# A nanobody against tRNA (uracil-5)-methyltransferase

The surface this nanobody covers is a stretch of beta strands and adjoining loops, with aromatic side chains set among charged and polar ones. It belongs to the tRNA (uracil-5)-methyltransferase of Gammaproteobacteria. All structures and binding effects described here are computed, and none is measured in a laboratory.

Target sequence: MMAPFSDLVPEVFRSPVSHYRMRAEFRIWHDGDDLYHIIFDQQTKSRIRVDSFPAASELINQLMTAMIAGVRNNPVLRHKLFQIDYLTTLSNQAVVSLLYHKKLDDEWRQEAEALRDALRAQNLNVHLIGRATKTKIELDQDYIDERLPVAGKEMIYRQVENSFTQPNAAMNIQMLEWALDVTKGSKGDLLELYCGNGNFSLALARNFDRVLATEIAKAVGCCCAIQHRS

Starting nanobody: QVQLVESGGGLVQAGGSLRLSCAASGSTDDIVEMGWYRQAPGKQRELVAAIMVGGNTEYGDFVKGRFTISRGNAKNTVYLQMNSLSVEDTAVYYCAAFSLLEDGNQKLYWGQGTQVTVSS

Co-folded model of the target and the binder:
Amino acid sequence: MMAPFSDLVPEVFRSPVSHYRMRAEFRIWHDGDDLYHIIFDQQTKSRIRVDSFPAASELINQLMTAMIAGVRNNPVLRHKLFQIDYLTTLSNQAVVSLLYHKKLDDEWRQEAEALRDALRAQNLNVHLIGRATKTKIELDQDYIDERLPVAGKEMIYRQVENSFTQPNAAMNIQMLEWALDVTKGSKGDLLELYCGNGNFSLALARNFDRVLATEIAKAVGCCCAIQHRS
Amino acid sequence: QVQLVESGGGLVQAGGSLRLSCAASGSTDDIVEMGWYRQAPGKQRELVAAIMVGGNTEYGDFVKGRFTISRGNAKNTVYLQMNSLSVEDTAVYYCAAFSLLEDGNQKLYWGQGTQVTVSS
């Protein structure tokens, strides 16, 4: 491994103490009539029940409670449910994916639409997705747009379900502002490999003549391409 | 009912490799996850690696990229490729399967375990 750090002093940036993760994935445990989230806890080295997750955003924690309340006693929505994935933004929107080991049908869609509407009546701005083997059902859309204030500009990033995103939005802003500062005065072209949702390329485009960003995920690749017009 | 049969354990020198396998039989259609746990003397059983029916994987922090879980051509078989083994990896390794049953109940099944011993 190359180690070019001997004469550099790293800048240290701090994230919020809690609620800094904008996405989280939880297994679902069935215990008779009960239903709850579990995670693997690295300290106890076991699967443990979690009804809240302090590292995750406040919206994720609100959704954890509301989702279980809406699903636990719904025979259609709980059947064969093994995981729930949460993706949220600082703009208080969410995509929530329910993962099943069964085929999803019209009855599932009807119950999922009722759940979505009940969540929105509680002022939870959610888009629900059902996933099963070879099947994905989007009730509305599979993305949300994150709005980040970076160095005095609002950057808009499309966050697509099941694609790589930076999970700590506050740290993402700090990393982008650092990258803009250290590339100030640059000329020429920027190449970004594995750009994700175009996070760095969009922000750094102001410092370079041309930008090419690449990504192997089909959905994310549509969001990443940037071309300079000089 | 699900039965799990492990194989591939044994004695290996530090720095070496082993490949564990686990074959599931019985009511395997309901399995949504298979994986490997380990237990060293005097320690709690800990997750080594797990693989979901959708292909997603999870690893214990101590693995640090040295081990790889994979699914075999027969869908009810999983493998654990263990590279760069050290004496701290000495443990009994257990296959586990997590099922969601048609009646809404869930079940976790364990194999009998296979000993892995790493000598210095």
């Amino acid at each position: 491994m190359m180690a070019p750090f001997s004469d550099l002093v790293p800048e240290v940036f701090r994230s919020p103490v809690s609620h800094y993760r904008m996405r989280a994935e939880f297994r679902i445990w069935h215990d008779g009539d009960d239903l709850y989230h579990i995670i693997f806890d690295q300290q106890t080295k076991s699967r443990i029940r979690v009804d809240s997750f302090p590292a995750a955003s406040e919206l994720i924690n609100q959704l954890m409670t509301a989702m279980i309340a809406g699903v636990r006693n719904n025979p259609v929505l709980r059947h064969k449910l093994f995981q729930i994935d949460y993706l949220t933004t600082l703009s208080n929107q969410a995509v929530v994916s329910l993962l099943y080991h069964k085929k999803l049908d019209d009855e599932w869609r009807q119950e999922a639409e009722a759940l979505r509407d009940a969540l929105r009546a509680q002022n939870l701005n959610v888009h629900l997705i059902g996933r099963a083997t070879k099947t994905k059902i989007e009730l509305d859309q599979d993305y949300i747009d994150e709005r980040l204030p970076v160095a005095g500009k609002e950057m808009i990033y499309r966050q697509v379900e099941n694609s790589f995103t930076q999970p700590n939005a506050a740290m993402n802003i700090q990393m982008l502002e650092w990258a803009l500062d250290v590339t100030k005065g640059s000329k020429g072209d920027l190449l970004e490999l594995y750009c994700g949702n175009g996070n760095f390329s969009l922000a750094l485009a102001r410092n370079f003549d041309r930008v090419l960003a690449t990504e192997i995920a089909k959905a994310v690749g549509c969001c990443c391409a940037i071309q300079h017009r000089s | 009912q699900v039965q799990l049969v492990e194989s591939g354990g044994g004695l290996v020198q530090a720095g070496g490799s082993l490949r564990l396998s686990c074959a599931a039989s019985g009511s395997t259609d309901d399995i949504v996850e298979m994986g490997w746990y380990r237990q060293a003397p005097g320690k709690q059983r800990e997750l080594v690696a797990a693989i979901m029916v959708g292909g997603n994987t999870e690893y214990g922090d101590f693995v640090k990229g040295r081990f790889t879980i994979s699914r075999g051509n027969a869908k009810n078989t999983v493998y654990l490729q263990m590279n760069s083994l050290s004496v701290e990896d000495t443990a009994v390794y257990y296959c586990a399967a997590f099922s969601l049953l048609e009646d809404g109940n869930q079940k976790l099944y364990w194999g009998q375990g296979t000993q892995v011993t790493v000598s210095s």

Residues are numbered sequentially along each chain, not by an antibody scheme. Each trial alters the best design so far, called the reference, and is compared with it.

## The CDR1 and CDR3 loops

What does V32Q, a polar change in the binder's CDR1, do? The starting design has no reliably modelled position on the target, so Val32 has no contacts to describe. The variant comes out behind in the prediction and is dropped. It cannot be placed reliably either, which leaves the result unexplained.

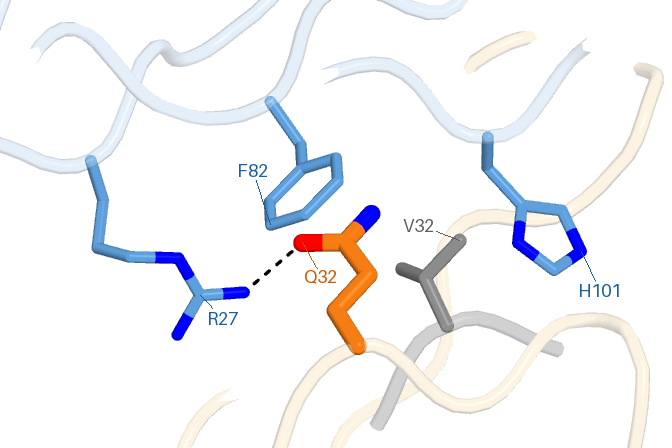
V32Q near target Arg27, Phe82 and His101, with the old side chain in gray, the new one in orange and the target's residues in blue. Each close-up shows one of several predicted models, with close polar atoms joined by dashes; a bond that most other predictions lack is treated as absent in the text.

And L100F, which puts an aromatic ring in CDR3? The partners of the binder's Leu100 are likewise unknown. Predicted binding is improved, and this variant becomes the reference. The nanobody now has a defined position, with Phe100 against the target's His30, Lys80, Phe82 and His101. A flat ring probably fits well among these rings and the hydrocarbon stem of the lysine.

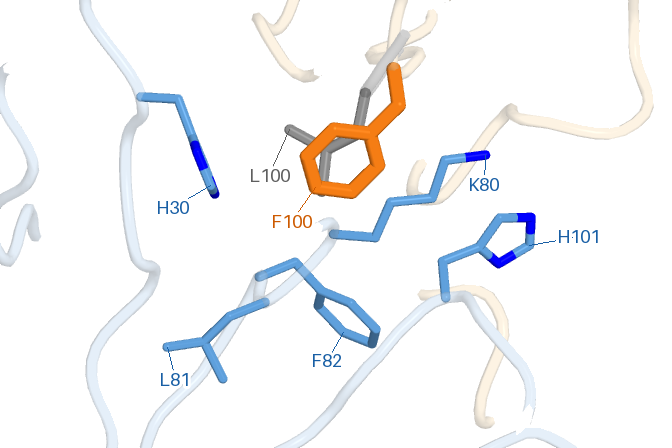
L100F with target His30, Lys80, Leu81, Phe82 and His101.

How does F100I compare? It exchanges the ring lying against that cluster for a branched aliphatic side chain. The variant is far inferior by the score, so Phe100 stays. No dependable binding mode remains, suggesting that hydrophobicity alone is not enough here and that shape matters.

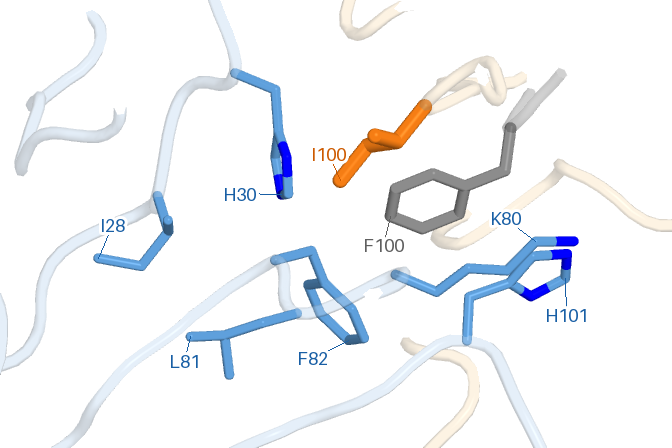
F100I beside target His30, Lys80, Phe82 and His101.

## CDR2 and the target backbone at Gly32

What happens when M52Y and N105L are made together? The binder's Met52 rests on target Arg27 and Phe82, while its Asn105 hydrogen-bonds to the backbone of target Gly32. The pair is predicted to be highly damaging and is not kept. The nanobody's placement becomes uncertain. Leucine's side chain cannot make that hydrogen bond, and tyrosine may be too bulky, but their effects cannot be separated.

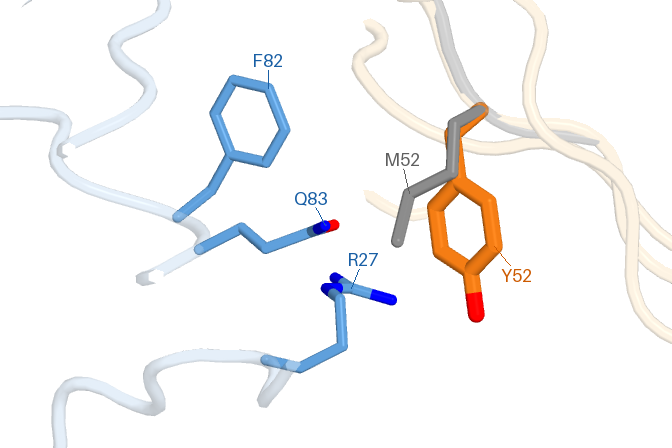
M52Y, laid onto the earlier design's pose, with target Arg27, Phe82 and Gln83.

What about N105D alone? This turns the amide bonded to target Gly32 into a carboxylate of similar size. Predicted binding is greatly reduced, and Asn105 is retained. The model finds no convincing complex. Asparagine can donate a hydrogen bond to a backbone carbonyl and aspartate cannot, so the missing donor is a likely cause, perhaps along with the added charge.

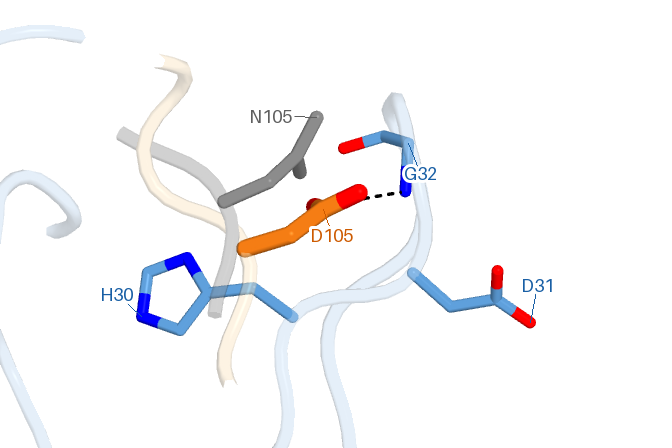
N105D next to target His30, Asp31 and Gly32.

How does V53I fare alongside N105G? In the binder, Val53 touches target Phe82 and Asn105 supplies the bond to Gly32. This variant comes out far behind in the prediction, and the reference stands. Its position on the target is unresolved. Glycine also lacks the amide, which could account for the loss, so the trial says little about isoleucine at 53.

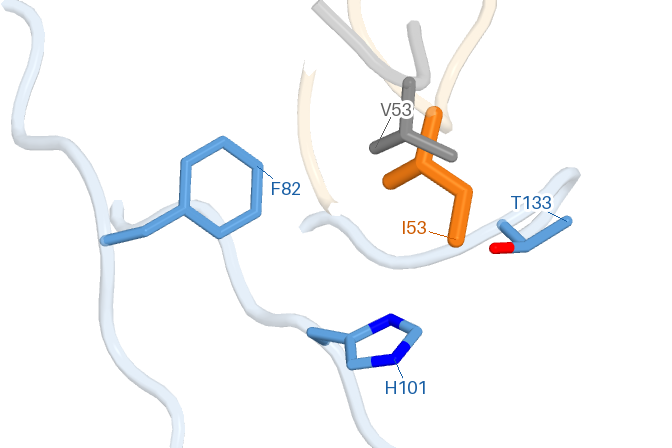
V53I with target Phe82, His101 and Thr133.

## Around the target's Phe82 and Lys45

What follows from enlarging two binder residues with V32I and G54L? Val32 lies against target His101, whereas Gly54 has no consistent partner. The result is far superior by the score, and both changes pass into the reference.

Ile32 keeps His101 and adds Phe82, while Leu54 nestles against the target's Phe82, Leu99, Arg131, Ala132 and Thr133. Contacts shift elsewhere too. The binder's Glu33 gains a salt bridge to target Lys45 and loses one to Arg47, and binder Tyr37 now touches and hydrogen-bonds to Lys45 as binder Glu46 lets go of it. Burying more nonpolar surface around Phe82 plausibly drives the gain, though neither change can be credited alone.

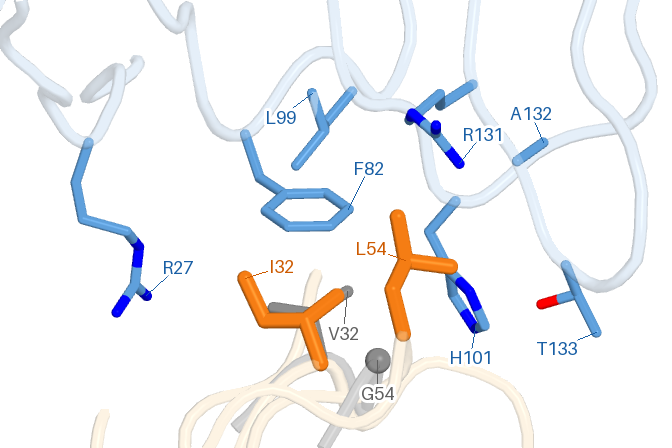
G54L and V32I among target Phe82, Leu99, His101, Arg131, Ala132 and Thr133.

What if two CDR3 rings become leucines, through F98L and F100L? The binder's Phe98 contacts target Trp29, Phe40 and Lys45, and its Phe100 now contacts His30, Lys80 and Phe82. The combination is expected to hurt badly and is set aside. Leu98 reaches only Phe40. Leu100 keeps Lys80 and Phe82 and makes a backbone hydrogen bond to Lys80, but loses His30. The bond from binder Asn105 to Gly32 also disappears. The smaller side chains probably leave CDR3 less well seated.

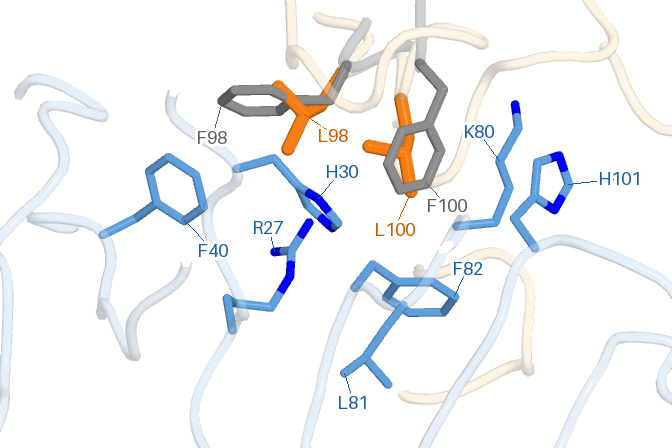
F100L and F98L with target His30, Phe40, Lys80, Phe82 and His101.

What is the effect of E33R with V53S? The binder's Glu33 forms salt bridges with target Arg27 and Lys45, and its Val53 leans on Phe82. Predicted binding is sharply reduced, so neither change is kept. No trustworthy arrangement of the chains emerges. Arginine would face positive charges and serine offers less nonpolar surface, so either or both may be responsible.

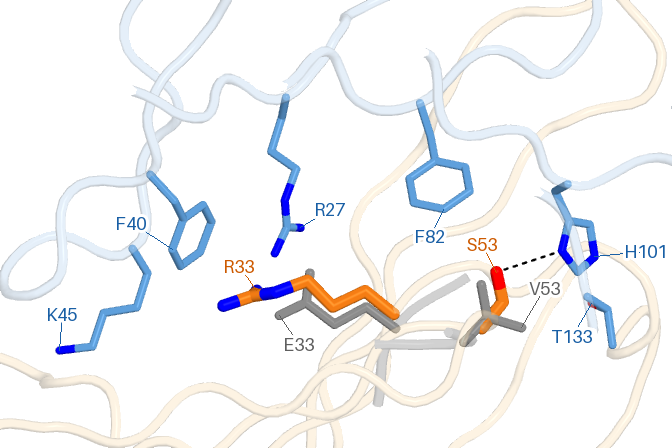
V53S and E33R near target Arg27, Phe40, Lys45 and Phe82.

## The binder's loops around His101

Does side-chain length matter in D29E? The binder's Asp29 hydrogen-bonds to target His101 through its own backbone. Predicted binding is essentially unchanged, and the reference keeps aspartate. Glu29 makes the same bond, presumably because a main-chain contact depends little on which acid is attached.

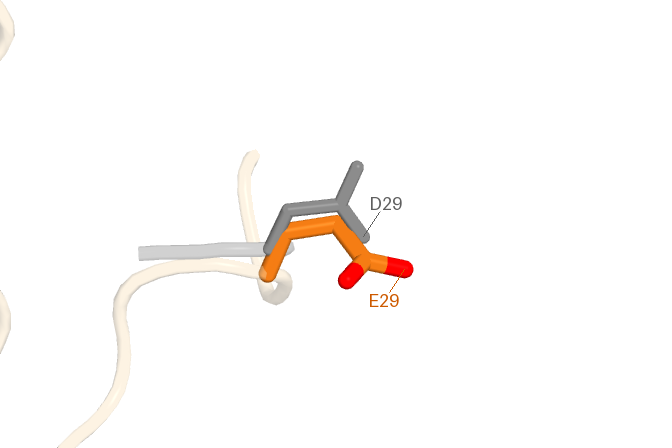
D29E, with no target residue near enough to be drawn.

Where do V53W and N105M leave the design? They replace the binder's valine on target Phe82 and its amide bonded to Gly32. Together they are predicted to be severely damaging and are discarded. The nanobody can no longer be placed with confidence. Tryptophan may crowd its neighbours, but methionine lacks the side-chain donor, like every other replacement tried at 105, and that alone might suffice.

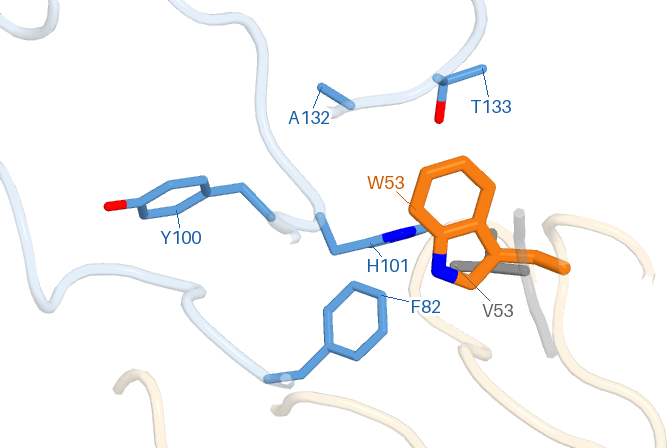
V53W beside target Phe82, Tyr100, His101, Ala132 and Thr133.

How is a larger ring received in F100W? The binder's Phe100 sits against target His30, Lys80 and Phe82. The change is predicted to be tolerated, with no clear advantage, so phenylalanine remains. Trp100 keeps those partners, adds Leu81 and His101, and hydrogen-bonds to His101. Meanwhile, binder Val53 gains contact with His101 and Ile32 loses it. The site appears to accept either ring, and the added contacts do not explain why the two rank alike.

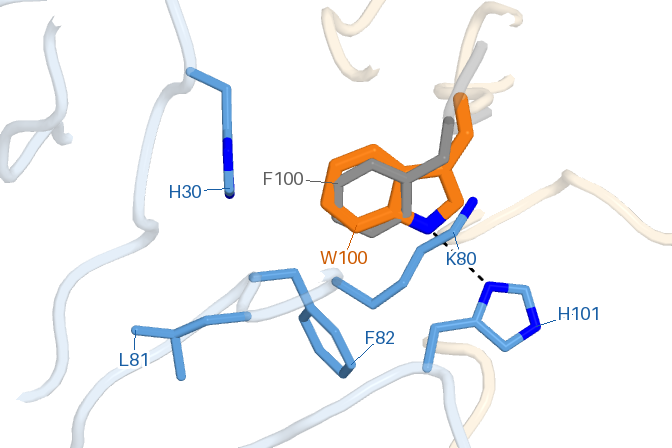
F100W among target His30, Lys80, Leu81, Phe82 and His101.

And an acid at that position, F100D? The ring it replaces touches the target's positively charged Lys80 as well as His30 and Phe82. This variant falls far behind in the prediction and is not carried forward. It has no well-defined binding mode. Any attraction to Lys80 probably fails to repay the lost ring packing and the cost of stripping water from a carboxylate.

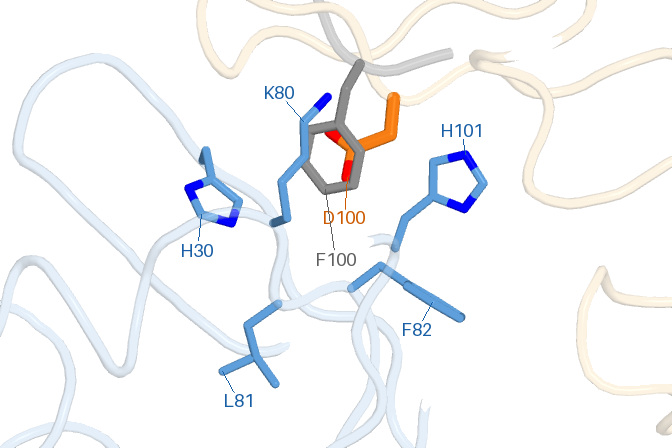
F100D with target His30, Lys80, Leu81, Phe82 and His101.

## The strands bearing Trp29, Phe40 and Phe82

What comes of pairing I32L with F98M? The binder's Ile32 touches target Phe82 and His101, and its Phe98 meets Trp29, Phe40 and Lys45. The pair is expected to help, and the variant becomes the reference. Leu32 keeps only Phe82, Met98 keeps Trp29 and Phe40, and the backbone of binder Ile31 gains a hydrogen bond to His101. Flexible methionine preserves the Trp29 contact that the Leu98 variant lacks, and CDR1 may settle more comfortably, but the share of each change is unknown.

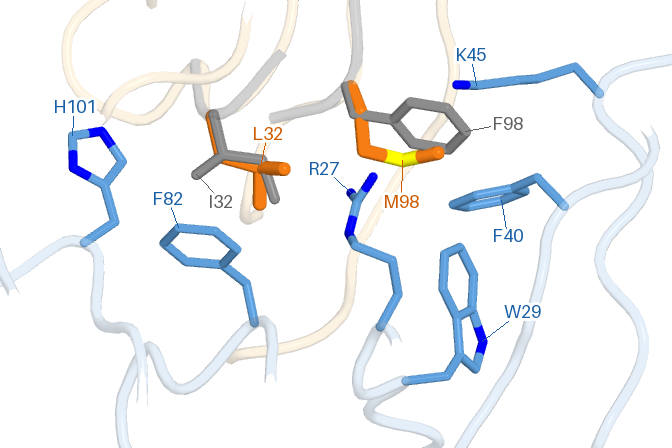
F98M and I32L with target Trp29, Phe40, Lys45, Phe82 and His101.

## The whole interface

The best design of the series carries V32L, G54L, F98M and L100F relative to the start. It comes out far ahead of that design in the prediction, with a confidently modelled interface.

Its sequence: QVQLVESGGGLVQAGGSLRLSCAASGSTDDILEMGWYRQAPGKQRELVAAIMVLGNTEYGDFVKGRFTISRGNAKNTVYLQMNSLSVEDTAVYYCAAMSFLEDGNQKLYWGQGTQVTVSS

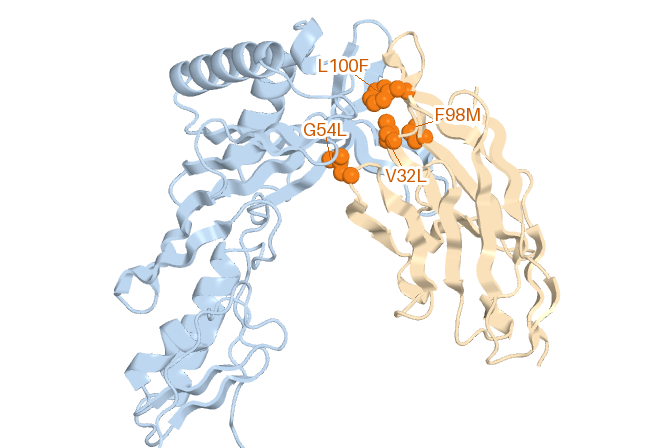
The whole final complex, with the target in pale blue, the binder in pale orange and the side chains that differ from the start as orange spheres.

What does this target want from a binder? The predictions favor nonpolar cover around its Phe82: an aromatic ring at binder position 100, either phenylalanine or tryptophan, supported by Leu32, Met52, Val53 and Leu54. At binder position 98 they favor a hydrophobic side chain that reaches both Trp29 and Phe40. The evidence for these supporting residues comes from modelled contacts and paired changes, so it is less direct than that for position 100.

Among polar contacts, the predictions favor binder Asn105 against the backbone of Gly32 and, less certainly, an acid at 33 facing Arg27 and Lys45. In the final model, binder Asp30 also pairs with Lys80, the CDR1 backbone bonds to His101, and framework residues cover Gln42 and Lys45. Binder position 29 accepts either acid. The predictions argue against aliphatic or acidic residues at 100, against giving up the amide at 105, and more tentatively against glutamine at 32 or a positive charge at 33.